Biochemist: We start with a 63-residue minibinder against the mycobacterial immunogenic protein MPT63. How does it sit?

Target: MKFTRAAVKAAIGAAAVATATVFTAATASAVNPTIQRFGTTEQLVDGPLVTAYTVSNLQPSNVVIPGYPPAGKIWQADVTAVAQSGTVTPLVADFNARAGNGQNYRVIIPPQPAPNGLSDAPLAQGQQASGKIYFDVTGAPPDSVVYNDGVEDVLIWTTNA

Starting design: QNPYRELLDIPDDLSEEELEALAEYYEELAEEAYASGGSSIVHSIYKSVVHRSRRLIERLRER

Structural biologist: Its third helix runs from target Asp120 and Pro122, past Asp94, to the loop spanning Asp149 to Glu152. Its first helix and flanking loops meet target Arg106 and Ile109, while its second helix touches the target's N-terminal region. All structures and binding effects here are computed, not measured.

Biochemist: Does the Pro11 to Phe mutant gain or lose affinity?

Structural biologist: It loses a great deal of predicted affinity. This loop proline has no stable target contact, and the mutant cannot be placed reliably. Proline's rigidity may help shape the loop, but contacts don't explain the loss.

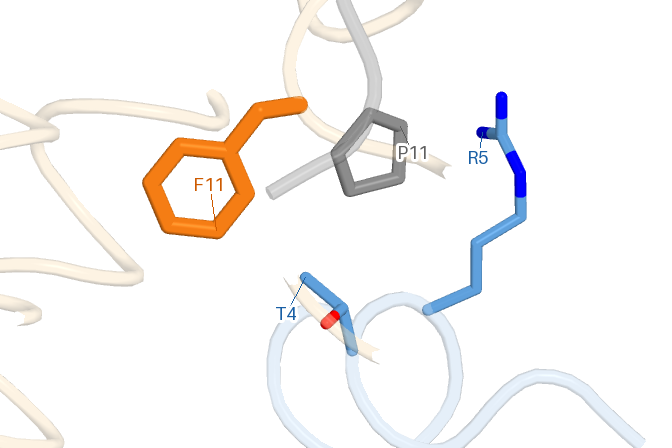
Pro11 to Phe, overlaid on the earlier pose near target Thr4 and Arg5, with the old side chain gray, the new orange and target residues blue. These views use one predicted model apiece and draw its polar contacts as dashes; only those that persist from model to model count as bonds in the text.

Biochemist: Does Arg5 to Tyr make the binder weaker?

Structural biologist: Not weaker; it is predicted to be stronger. In the first helix, arginine lies against target Arg106 and Ile109, putting two positive charges together. Tyrosine keeps both contacts and hydrogen-bonds to the backbone of target Val107 as the pose shifts. That bond and the relief of repulsion probably help. This becomes the best design so far.

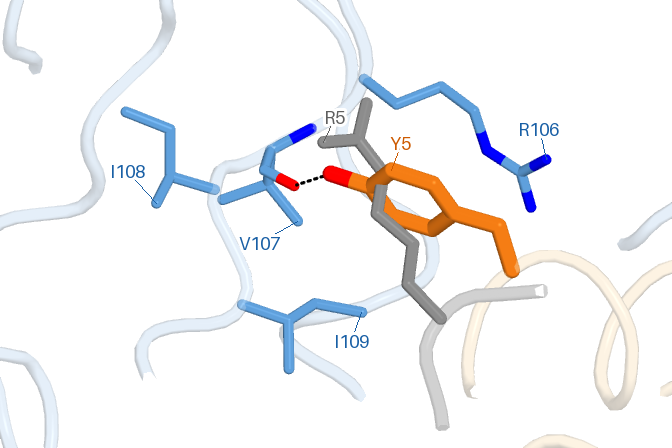
Arg5 to Tyr, beside target Arg106, Val107 and Ile109.

Biochemist: Building on that, does Asn2 to Val with Asp9 to Glu sacrifice binding strength?

Structural biologist: Yes, predicted strength falls. Both sit in loops. Valine loses Asn2's hydrogen bond to the backbone of target Ile109. Glutamate keeps the salt bridge to target Arg106 and reaches target Thr19 and Val22, and the binder shifts. Either mutation could be responsible.

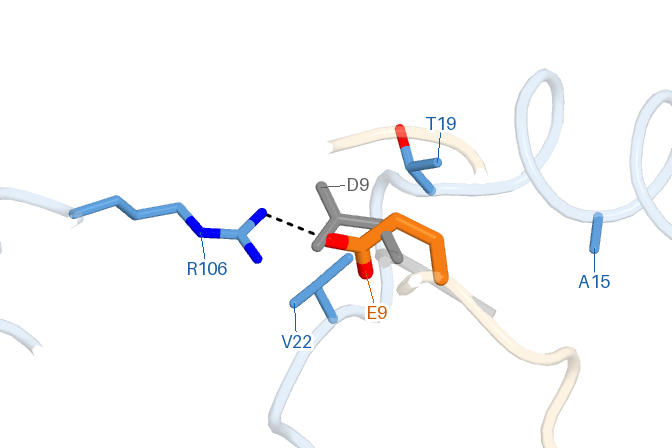
Asp9 to Glu, with target Thr19, Val22 and Arg106.

Biochemist: Tell me whether Leu56 to Ile with Arg59 to Lys gains or loses affinity.

Structural biologist: Neither; predicted affinity is about the same. Both original third-helix residues rest on target Val151. Isoleucine only grazes it, while lysine keeps that contact, hydrogen-bonds to target Ser29 and pairs with target Glu152. Gains and losses may cancel, and the pair isn't kept.

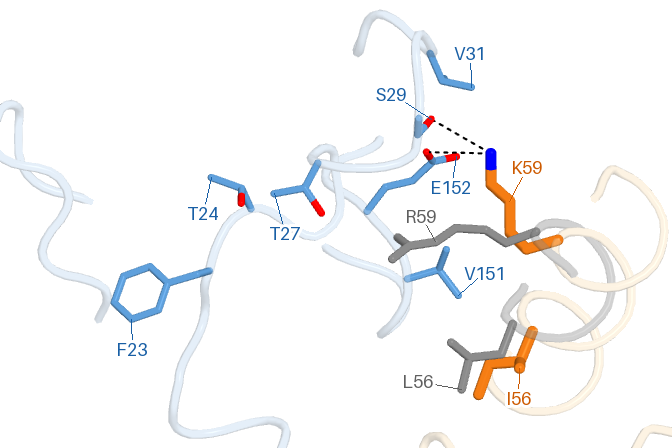
Leu56 to Ile and Arg59 to Lys, near target Ser29, Val151 and Glu152.

Biochemist: I wonder whether Arg52 to Gln makes a weaker binder.

Structural biologist: Yes, weaker in the prediction. From the third helix, arginine forms a salt bridge with target Asp94 and a hydrogen bond to the backbone of target Asn148. Glutamine loses both, though it still lies against target Asp149 and Gly150. Those bonds seem to outweigh arginine's unfavorable closeness to target Arg106.

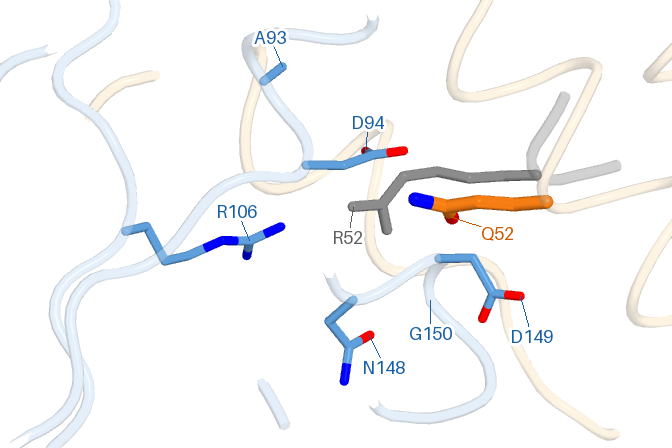
Arg52 to Gln, among target Asp94, Arg106, Asn148 and Asp149.

Biochemist: Does Ile45 to Leu with Leu60 to Phe cost binding strength?

Structural biologist: Yes, computed strength drops sharply. Ile45, in the third helix, contacts target Ile109; leucine merely brushes target Ala93 in a shifted pose. Position 60 makes no lasting contact either way. Isoleucine's shape may matter, but the two effects can't be separated.

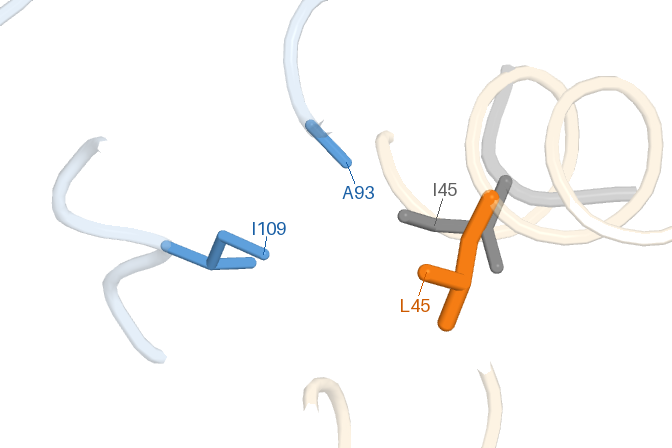
Ile45 to Leu, with target Ala93 and Ile109.

Biochemist: Does Asp9 to Tyr raise or lower affinity?

Structural biologist: It lowers predicted affinity greatly. The salt bridge to target Arg106 disappears, tyrosine hardly reaches that residue, and the second helix loses contacts with target Ala11 and Ile12. A neutral ring appears to be a poor substitute for the negative charge.

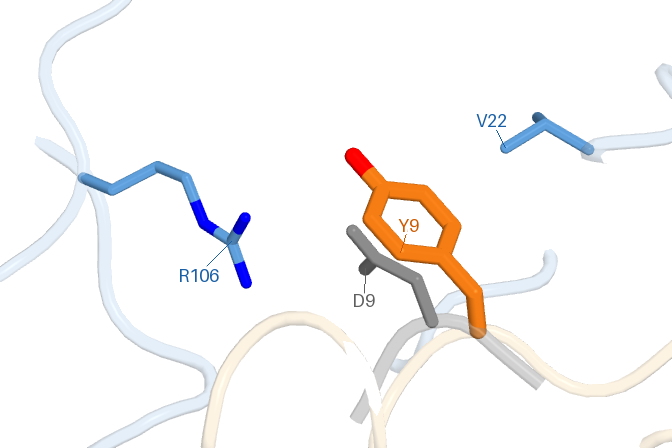
Asp9 to Tyr, near target Val22 and Arg106.

Biochemist: Might Leu8 to His weaken the binder?

Structural biologist: Yes, it is modelled as far weaker. Leu8, in the first helix, lightly touches target Ala93, Asp94, Arg106 and Ile109; histidine skims only Asp94. The binder also loses Asp9's salt bridge and Ile45's packing, so the hydrophobic leucine may hold those residues in place.

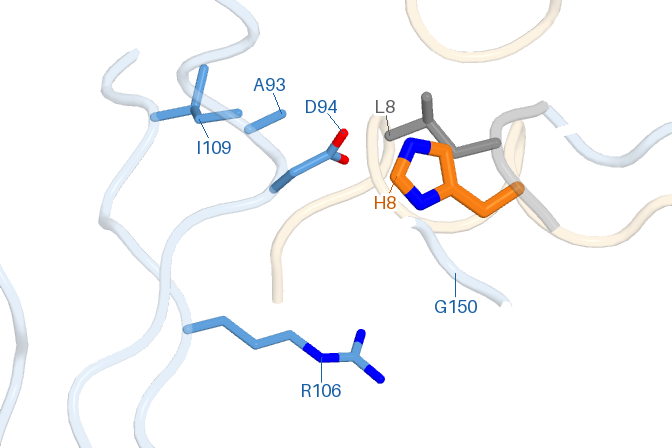
Leu8 to His, among target Ala93, Asp94, Arg106 and Ile109.

Biochemist: Does Asn2 to Tyr sacrifice strength?

Structural biologist: Yes, predicted binding weakens. The loop trades its hydrogen bond to the backbone of target Ile109 for packing against target Tyr68 and Pro111, and the pose moves. The ring's contacts apparently don't repay what the small polar side chain provides.

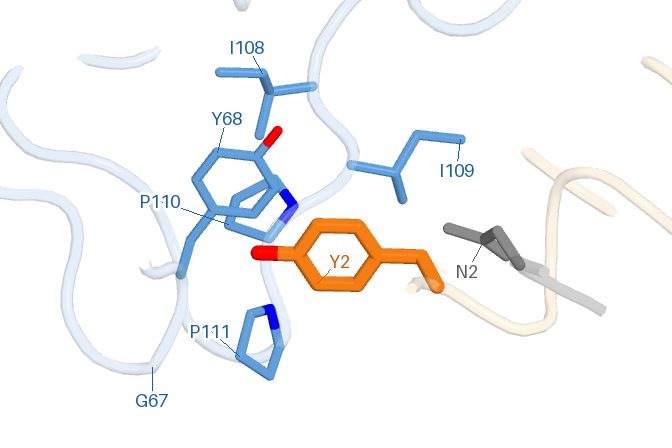
Asn2 to Tyr, with target Tyr68, Ile109 and Pro111.

Biochemist: Does Asp9 to Arg with Tyr34 to Phe gain or lose affinity?

Structural biologist: It is predicted to lose heavily. In the second helix, either ring at position 34 sits against target Pro122. Arg9, however, loses the salt bridge to target Arg106 and finds no stable partner. Charge reversal is the likelier cause, though it isn't isolated here.

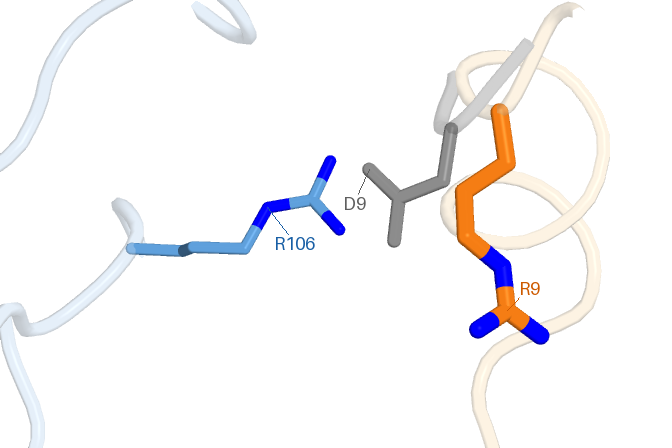
Asp9 to Arg, with target Arg106.

Biochemist: Is the binder weaker with Asp9 to Trp and Asp12 to His?

Structural biologist: Yes, much weaker by computation. Loop position 12, previously unengaged, now touches target Val22 and hydrogen-bonds to the backbone of target Gly150. Tryptophan makes no lasting contact, and the missing bridge to target Arg106 plausibly outweighs those additions.

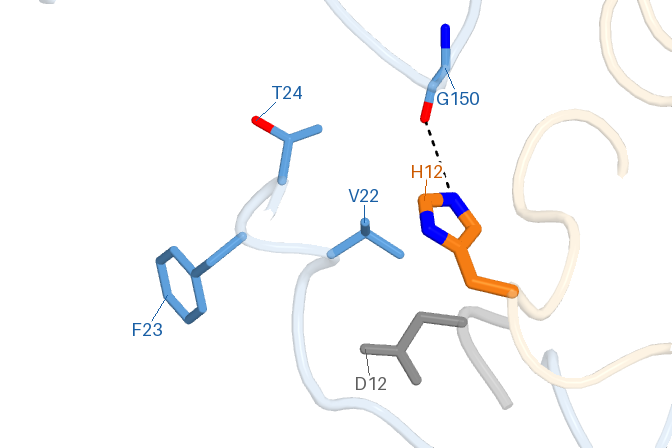
Asp12 to His, near target Val22 and Gly150.

Biochemist: Does Asn2 to Asp with Leu7 to Glu give up strength?

Structural biologist: Yes, a large loss is predicted. Aspartate lacks Asn2's hydrogen bond to the backbone of target Ile109. In the first helix, Glu7 still meets target Phe3 and adds a backbone hydrogen bond to target Thr4. Losing a hydrogen-bond donor could hurt, as could placing charge against a hydrophobic ring.

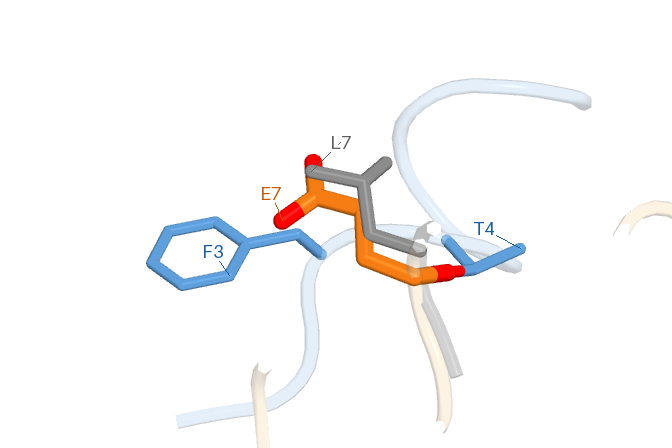
Leu7 to Glu, beside target Phe3 and Thr4.

Biochemist: Tell me whether Ile45 to Gly gains or loses affinity.

Structural biologist: Predicted affinity falls steeply. Removing the side chain removes its contact with target Ile109, and glycine may also loosen the third helix. As the leucine-containing mutant suggests, reaching that hydrophobic residue seems important.

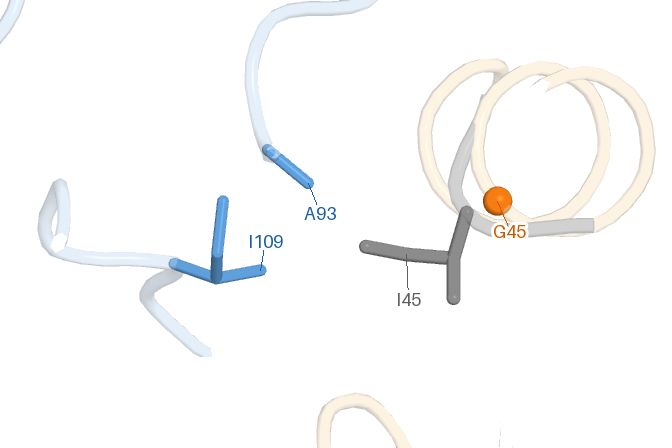
Ile45 to Gly, with target Ala93 and Ile109.

Biochemist: Would Ala33 to Leu with Ser40 to Ala make a weaker binder?

Structural biologist: No, a stronger one is predicted. Position 33, in the second helix, has no persistent target contact before or after. In the third helix, Ala40 settles against target Asp120, which serine only skims in the Tyr5 design. Binder Ile41 also gains contact with target Pro113, and binder Ser48 hydrogen-bonds to target Asp94. Alanine may improve the fit or steady the helix, but credit belongs to the pair. Both join Tyr5 in the best design so far.

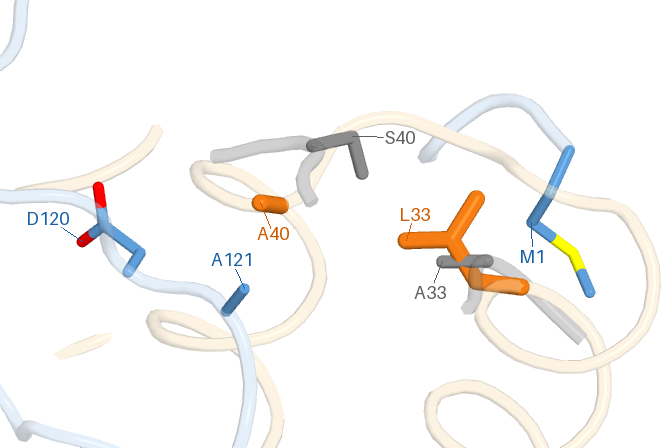
Ala33 to Leu and Ser40 to Ala, with target Met1, Asp120 and Ala121.

Biochemist: Does Lys47 to Tyr with Arg55 to Tyr sacrifice strength?

Structural biologist: Yes, predicted strength drops greatly. Along the third helix, Lys47 rests on target Thr89, and Arg55 forms salt bridges with target Asp149 and Glu152. The mutant has no reliable placement, so its contacts are unknown. Removing positive charge beside that acidic loop is one plausible cause.

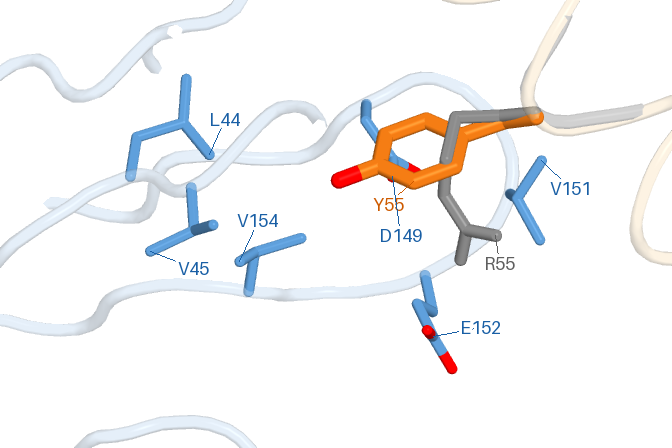
Arg55 to Tyr, overlaid on the earlier pose near target Asp149, Val151 and Glu152.

Biochemist: Does Tyr34 to Leu gain or lose affinity?

Structural biologist: Neither; computed affinity is essentially unchanged. Leucine preserves the second helix's contact with target Pro122 despite a shifted pose, suggesting that an aromatic ring isn't required. Tyr34 stays.

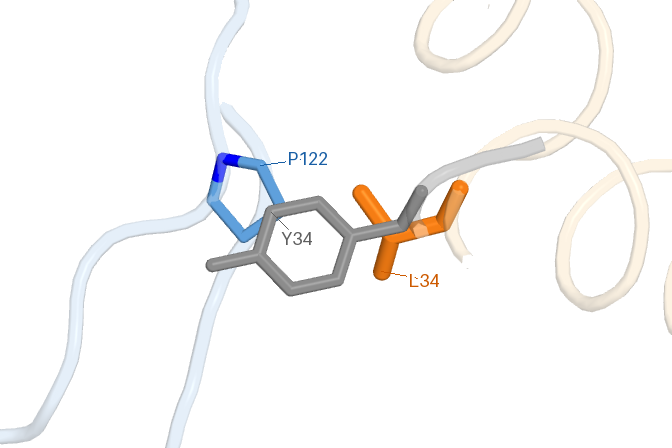
Tyr34 to Leu, against target Pro122.

Biochemist: Which design comes out best overall?

Structural biologist: The one combining Arg5 to Tyr, Ala33 to Leu and Ser40 to Ala. It is predicted to bind far better than the start, with a confidently modelled interface.

Final design: QNPYYELLDIPDDLSEEELEALAEYYEELAEELYASGGSAIVHSIYKSVVHRSRRLIERLRER

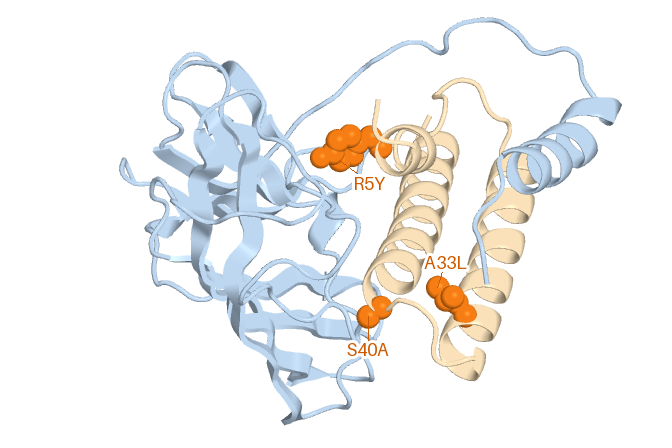
The final complex, with the target pale blue, the binder pale orange and side chains that differ from the start as orange spheres.

Biochemist: What does this target want from a binder?

Structural biologist: Around target Arg106 and Ile109, the predictions favor a neutral aromatic at binder position 5, negative Asp9, hydrophobic Leu8 and Ile45, and small, polar Asn2. Along the third helix, they favor positive Arg52 facing target Asp94, and Arg55 facing target Asp149 and Glu152. Small Ala40 suits the surface at target Asp120, at least together with binder Leu33. Position 34 accepts tyrosine or leucine, and positions 56 and 59 tolerate a conservative pair of swaps.

They argue against crowding target Arg106 with uncompensated positive charge, giving up the packing against target Ile109, trading salt bridges for aromatic bulk, or replacing binder Pro11 with a large aromatic just because it seems idle at the interface.